Substitutions in a nanobody designed against a Paenibacillus acyl carrier protein

The target, an acyl carrier protein from Paenibacillus (possibly a single domain of it): MDQNHLYKIIRETVSLYIEEYDDDTNLLGITPVRNIIYILSDLEKGLSFVIDDFFINEVKQFSIDNLCKVIPKYLFQTANN

The starting nanobody (VHH): QVQLVESGGGLVQAGGSLRLSCAASGFTADILKWHWYRQAPGKEREWVAAINALGNVTHYADSVKGRFTISRDNAKNTVYLQMNSLKPEDTAVYYCNVLTLSSGEGFQSYWGQGTQVTVSS

The two are predicted to dock like this:
Amino acid sequence: MDQNHLYKIIRETVSLYIEEYDDDTNLLGITPVRNIIYILSDLEKGLSFVIDDFFINEVKQFSIDNLCKVIPKYLFQTANN
Amino acid sequence: QVQLVESGGGLVQAGGSLRLSCAASGFTADILKWHWYRQAPGKEREWVAAINALGNVTHYADSVKGRFTISRDNAKNTVYLQMNSLKPEDTAVYYCNVLTLSSGEGFQSYWGQGTQVTVSS
């Protein structure tokens, strides 16, 4: 999956819950935590990856840019296993 | 104070079944994810299964697929691992892991004390 396609999926998912944002916006600061949980649940299902300690340590700030940076590391690991 | 308490471990013959429970208490943050891990003596801890906050996404290690089922009870704030067709290779201490999210603390990770599962041939 290329980066443009990944950005599109993540933006579409975020847009279900959040109206206004930039790709570098810390979404945790602008929406209730429950919406972040819904976004992550939708992404896990849609992209077939597992959130673990590595993920939460690597994401740092919950932004679209950081998600696009971290998620591909999991997609490659899942495909190889 | 935050507590994770595993239970349901024990001694079982190969081919048998066990149901593990992990009860969570004292959490003020939203639980994002539940994992089961296991560790056999002298081996590295290995991931076994996961279920997300909504309960609608589950994942399993290849070594347990088709034999183990993770589930949760939101009312009891408890996750379960149903282990069927047990093999001696499943002998390990089983650990519950919980990931949480809060606006103040962000992401956090918590571990239970573990429960021993021993499968005899």
């Amino acid at each position: 999956m290329d980066q443009n396609h990944l950005y599109k999926i993540i933006r579409e998912t975020v847009s279900l819950y959040i109206e206004e944002y930039d790709d570098d916006t810390n979404l945790l600061g602008i929406t209730p935590v429950r919406n972040i949980i819904y976004i992550l649940s939708d992404l896990e299902k849609g992209l077939s990856f597992v959130i673990d300690d590595f993920f939460i340590n690597e994401v740092k700030q919950f932004s679209i840019d950081n998600l696009c940076k971290v998620i591909p590391k999991y997609l490659f690991q899942t495909a190889n296993n | 104070q935050v507590q994770l308490v595993e239970s349901g471990g024990g001694l079982v013959q190969a081919g048998g079944s066990l149901r593990l429970s992990c009860a969570a208490s004292g959490f003020t943050a939203d639980i994002l994810k539940w994992h089961w891990y296991r560790q056999a003596p002298g081996k590295e801890r290995e991931w076994v299964a996961a279920i997300n906050a909504l309960g609608n996404v589950t994942h399993y290690a290849d070594s347990v697929k088709g034999r183990f089922t993770i589930s949760r009870d939101n009312a009891k704030n408890t996750v379960y691992l149903q282990m069927n067709s047990l093999k001696p290779e499943d002998t390990a201490v089983y650990y519950c892991n919980v990931l949480t999210l809060s606006s103040g603390e962000g992401f956090q990770s918590y571990w239970g004390q573990g429960t021993q599962v021993t499968v005899s041939s």

The site was largely helical, with a hydrophobic patch formed by target L28, V33, I36, I37, L40 and I56. Nearby lay the target's charged E44, K45 and D53, and a loop carrying V50, I51 and D52. Numbering is sequential along each chain and follows no antibody scheme. All structures were computer models, and all binding effects were predicted from them rather than measured. Each step was made on the best design so far, the current lead, and compared with it.

1. S109→N changed a CDR3 serine that hydrogen-bonded to target D53. Computed binding stayed about level, so the starting design remained the current lead. Asparagine also bonded to D53, which probably made the two polar side chains interchangeable despite some shifted contacts elsewhere.

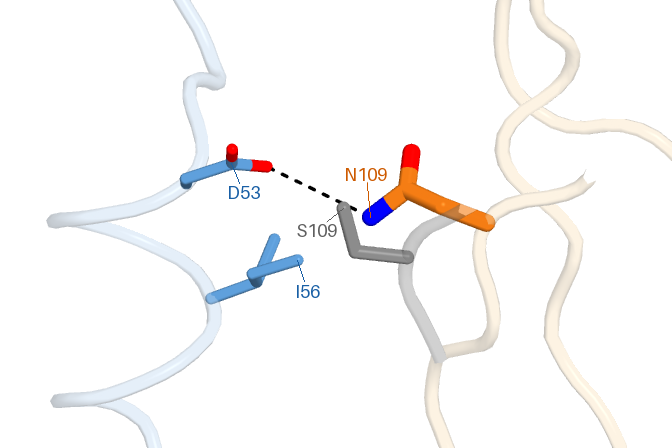
S109→N with target D53 and I56, showing the old side chain in gray, the new one in orange and target residues in blue. Dashes in these pictures mark polar contacts in a single prediction; the discussion ignores those that don't recur across predictions.

2. I31→L altered a CDR1 residue that only grazed target I37. The prediction hardly moved, and isoleucine stayed. Leucine made the same marginal contact, so the branching of this side chain seemed to matter little.

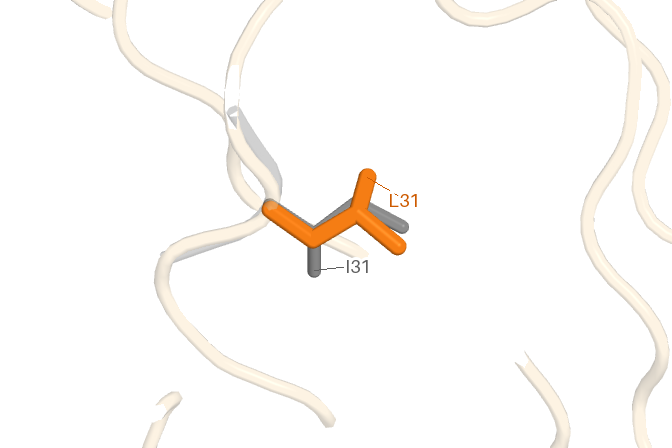
I31→L, with no target residue near enough to be drawn.

3. V57→E put an acid in CDR2, where valine rested against target K45. The variant was neither a better nor a poorer predicted binder and was not kept. Glutamate also lay against K45, but no salt bridge appeared. Simply placing opposite charges side by side apparently earned nothing.

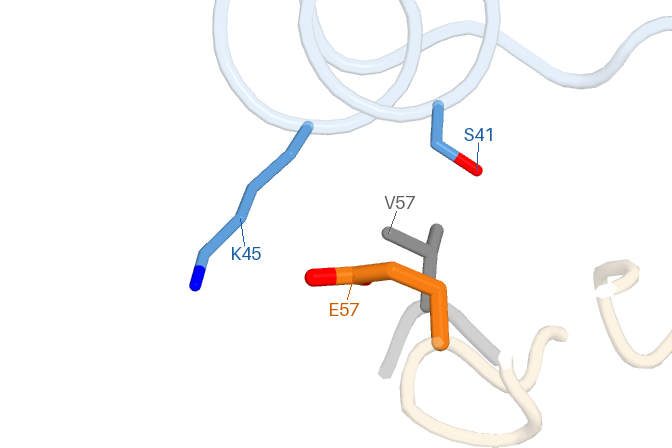
V57→E beside target S41 and K45.

4. H59→Y replaced a CDR2 histidine that contacted V50 in the target loop. Computed binding went down. Tyrosine kept that contact and reached target N81 as well, so the contacts did not explain the loss.

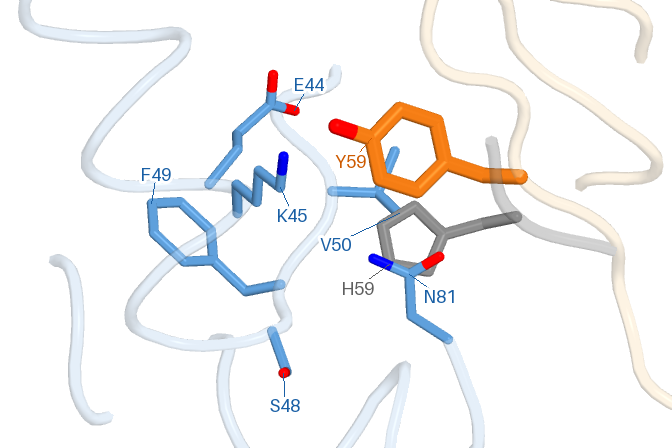
H59→Y among target residues including F49, V50 and N81.

5. A29→G removed a methyl group from a CDR1 position with no consistent target contact. It came out ahead in the prediction and became the current lead. Glycine made no steady contact either, and neighboring binder D30 lost its packing against target V33. The contacts offered no explanation, though glycine's backbone freedom may have eased the loop's conformation.

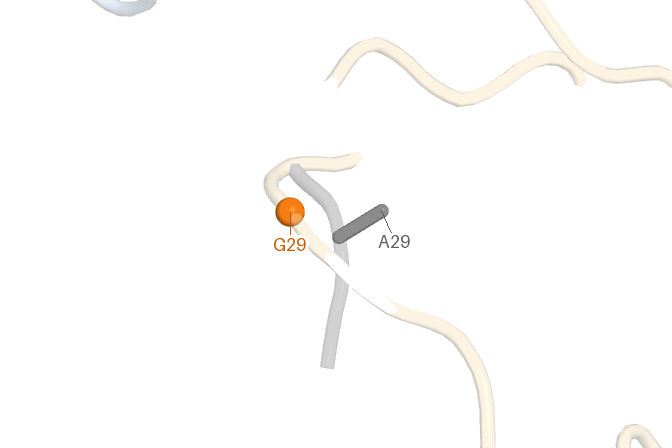
A29→G, with no target residue within drawing distance.

6. V57→I enlarged the CDR2 valine lying against target K45. Computed binding was essentially unchanged, and valine was retained. Isoleucine still met K45, while binder L54 lost contact with target S41. Together with step 3, this suggested a tolerant position.

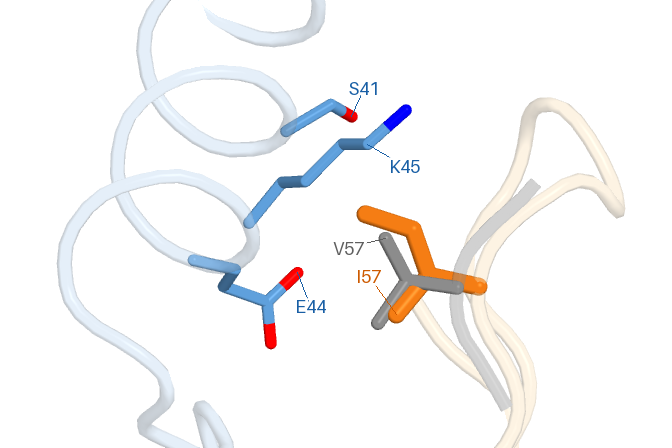
V57→I with target S41, E44 and K45.

7. F107→R exchanged the CDR3 ring that sat against target L40, I56 and F62 in the current lead. The result was a far poorer predicted binder. The nanobody could no longer be placed reliably on the target, so there were no new contacts to interpret. Most likely the ring was a hydrophobic anchor, in a spot where a charge would be costly to bury.

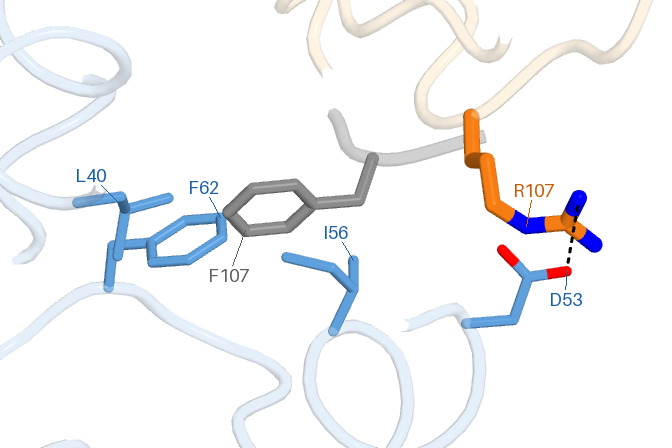
F107→R with target L40, D53, I56 and F62.

8. G106→N added a side chain to a CDR3 glycine that just brushed target L28. This was predicted to destabilize the complex. Asparagine packed against L28 and hydrogen-bonded to the backbone of target K60, gains that did not account for the result. The loop may have needed a backbone shape that glycine adopts more easily.

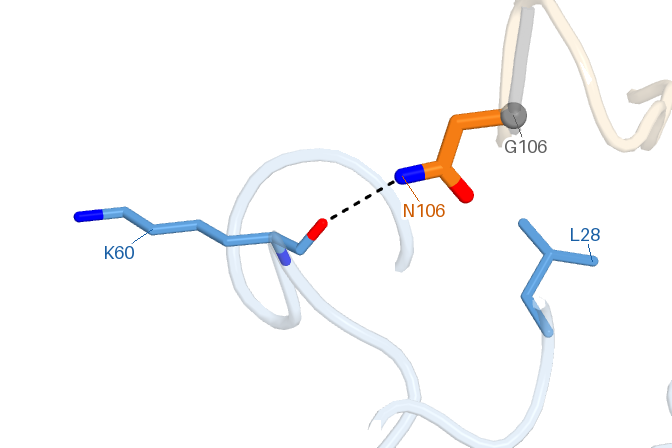
G106→N near target L28 and K60.

9. S102→V changed a CDR3 serine at the fringe of target L28 and V33. It came out behind in the prediction. Valine only skimmed V33, although binder D30 regained its contact with that residue. Perhaps a branched, nonpolar side chain suited the loop less well while burying too little surface to compensate.

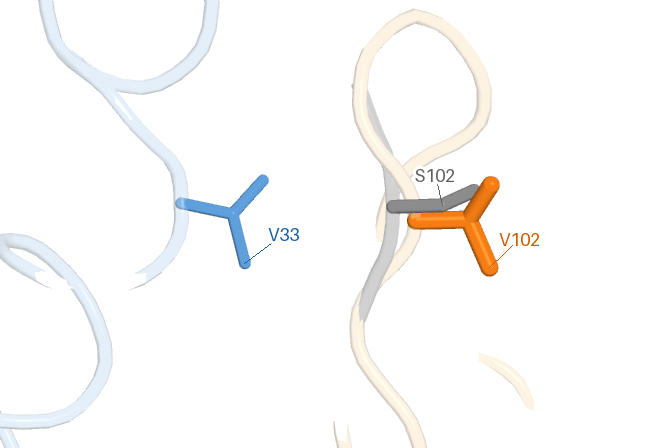
S102→V next to target V33.

10. L32→W placed a large ring where a CDR1 leucine nestled against target I37 and L40. Computed binding fell. Tryptophan kept both partners and extended to target I51 and I56, but binder D30 lost target I37 and binder L54 lost target S41. The extra bulk probably disturbed the packing around it.

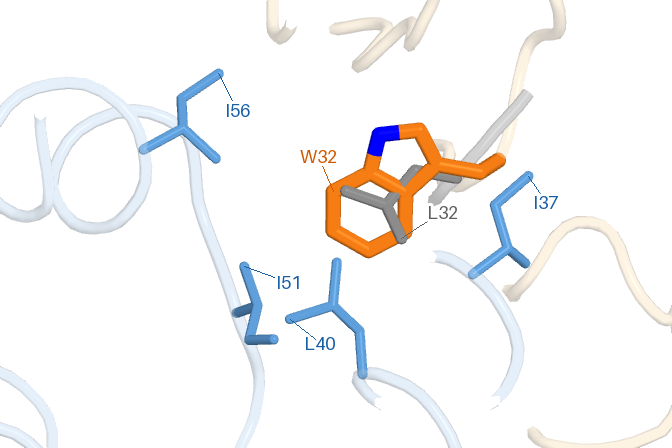
L32→W with target I37, L40, I51 and I56.

11. I31→L came up again, now alongside binder G29, with the isoleucine still only grazing target I37. Once more the prediction was about even, and the current lead stood. Leucine remained just as peripheral, consistent with a minor role for this side chain at the interface.

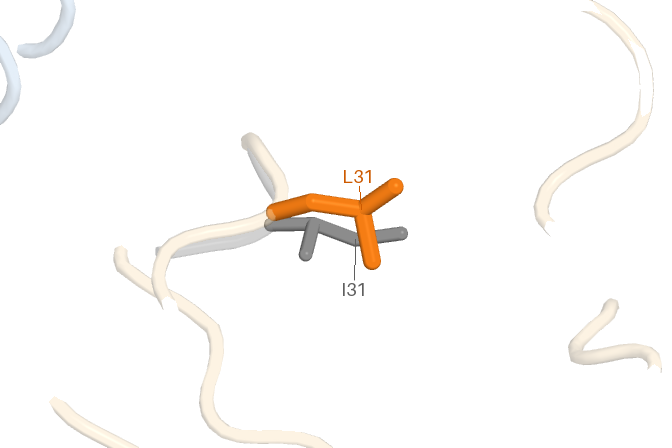
I31→L, with no target residue close enough to appear.

12. S109→D put a carboxylate in place of the serine that hydrogen-bonded to target D53. This made a poorer predicted binder. Aspartate had no lasting target contact, and binder H35 and H59 lost their contacts with the target loop from V50 to D52. Unlike serine or asparagine, a charged aspartate side chain cannot donate a hydrogen bond, and it was probably repelled by D53.

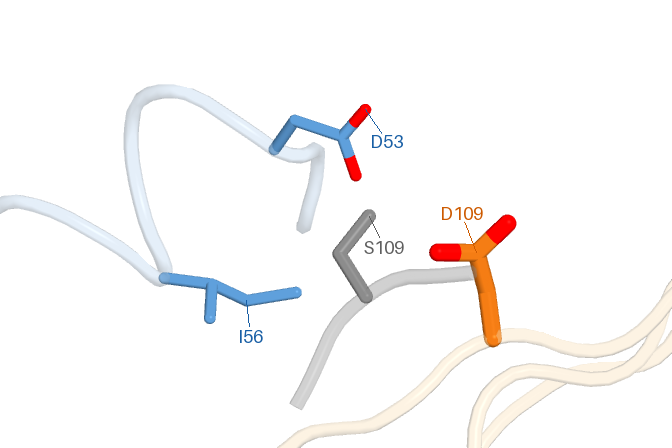
S109→D beside target D53 and I56.

13. S102→Y introduced an aromatic ring at the serine that lightly touched target L28 and V33. Computed binding went down sharply. Tyrosine touched the same two residues just as lightly, leaving the drop unexplained by contacts. Taken with the valine result, it suggested that this part of CDR3 preferred a small polar residue.

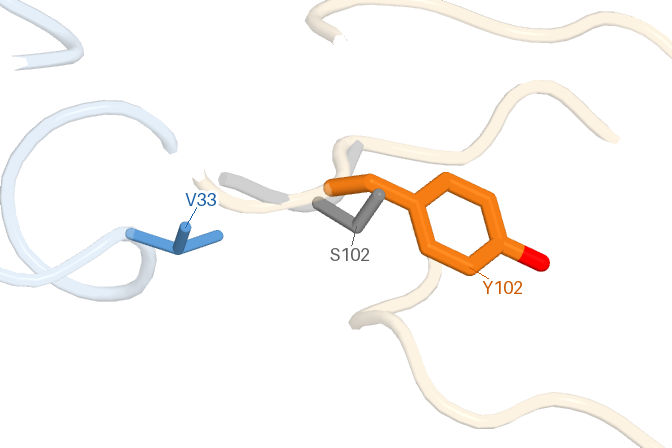
S102→Y near target V33.

14. S109→P replaced the hydrogen-bond partner of target D53 with proline. The variant finished behind the current lead in the prediction. Proline lay against D53 without bonding to it, and binder W47 gained a contact with target A79. A missing donor would explain why both proline and aspartate lost ground while asparagine did not.

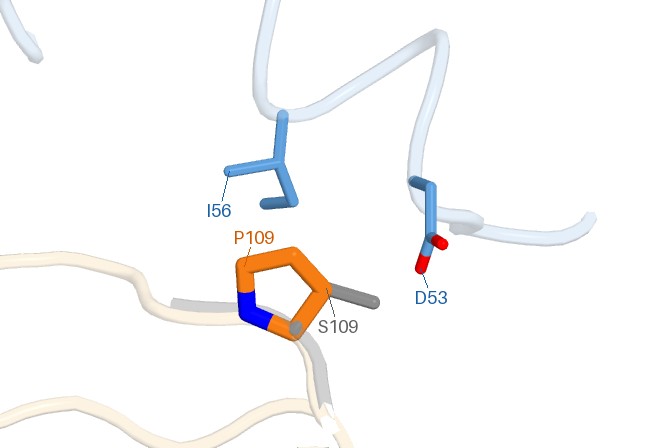
S109→P with target D53 and I56.

15. L101→M lengthened a CDR3 side chain seated against target L28, V33 and I36. It was predicted to destabilize the complex severely. Methionine kept all three partners, but other contacts rearranged: binder D30 shifted from target I37 to V33, and binder L54 from target S41 to I37. Binder K33 lost its packing against target E44, while binder N52 gained a hydrogen bond to target S41. The longer chain may have nudged the nanobody into a less favorable fit.

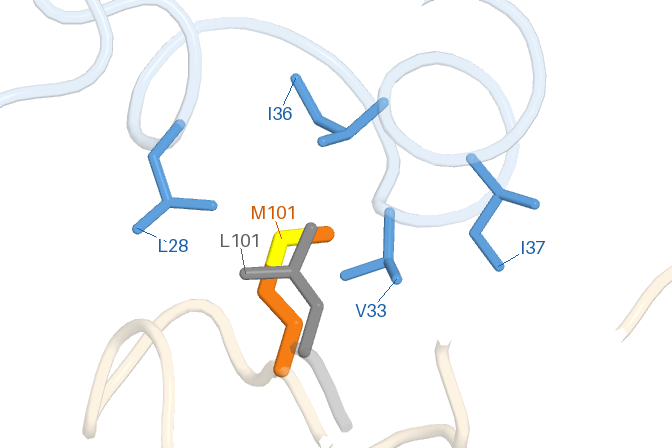
L101→M among target L28, V33, I36 and I37.

16. L32→R brought a positive charge to the CDR1 position contacting target I37 and L40. It came out far behind in the prediction. As with arginine at binder position 107, no trustworthy bound arrangement emerged. With step 10, this pointed to a need for a nonpolar side chain of moderate size.

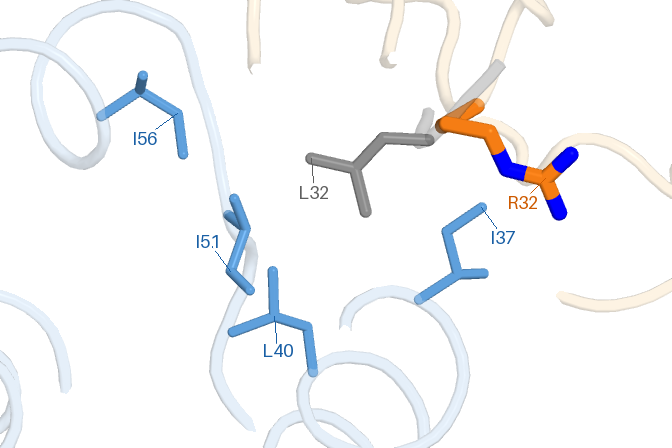
L32→R with target I37, L40, I51 and I56.

17. N97→E changed a CDR3 asparagine in faint contact with target D53. Computed binding declined. Glutamate put its negative charge close to D53, making repulsion the likely cause. Contacts also shifted elsewhere: binder K33, N52 and N56 picked up interactions, while binder H35 and L99 lost theirs with target I51, and binder F107 lost target F62.

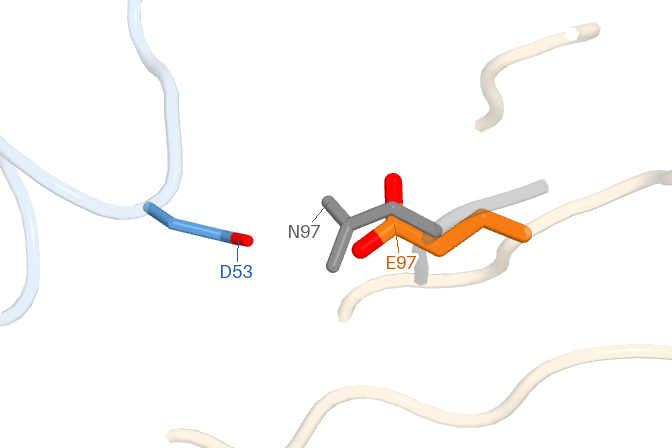
N97→E next to target D53.

18. L101→V shortened the leucine that met target L28, V33 and I36. The variant was a better predicted binder and became the current lead. Valine packed against target V33 and I37, while binder F107 picked up target I36 and binder D30 regained target V33. Given the methionine result, a compact side chain here plausibly let its neighbors settle onto the hydrophobic patch.

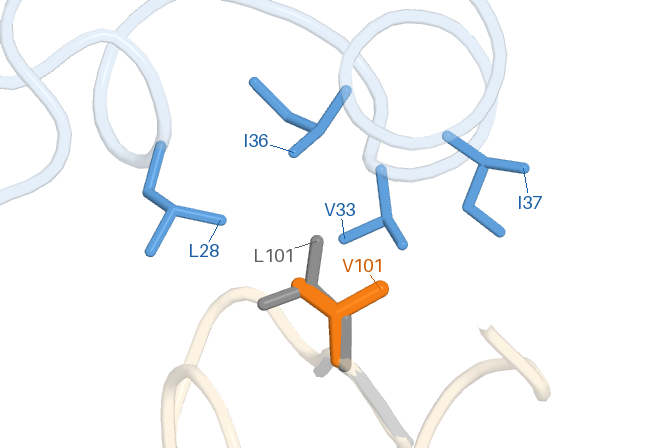
L101→V among target L28, V33, I36 and I37.

The best design overall carried A29→G/L101→V. It was a far better predicted binder than the starting nanobody, and its interface was modelled with confidence.

Its sequence: QVQLVESGGGLVQAGGSLRLSCAASGFTGDILKWHWYRQAPGKEREWVAAINALGNVTHYADSVKGRFTISRDNAKNTVYLQMNSLKPEDTAVYYCNVLTVSSGEGFQSYWGQGTQVTVSS

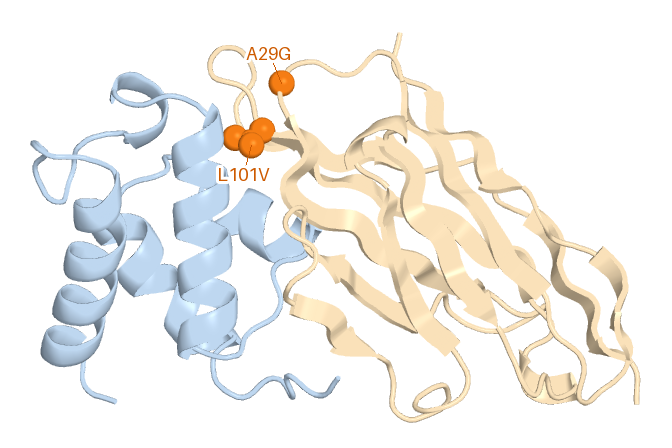
The whole final complex, with the target in pale blue, the binder in pale orange and the A29→G/L101→V positions as orange spheres.

For this target, the predictions favored a closely fitted nonpolar core. Binder F107 lay against target L28, I36, L40, I56 and F62, binder L32 against target I37 and L40, and binder V101 against target V33 and I37. Among the residues tried, that meant an aromatic ring at 107, a medium aliphatic chain at 32 and a short branched one at 101. Binder D30, L54 and L99 added packing, binder K33 formed a salt bridge with target E44, and binder H35 hydrogen-bonded to the backbone of target I51, though none of these was tested by substitution.

Around that core, the predictions favored a neutral hydrogen-bond donor at binder position 109, glycine at 29 and 106, serine at 102 and histidine at 59, while 31 and 57 tolerated the changes tried. They disfavored arginine against the hydrophobic patch, acids near target D53, and longer or bulkier side chains at binder positions 32, 101 and 102, even where these kept or added contacts.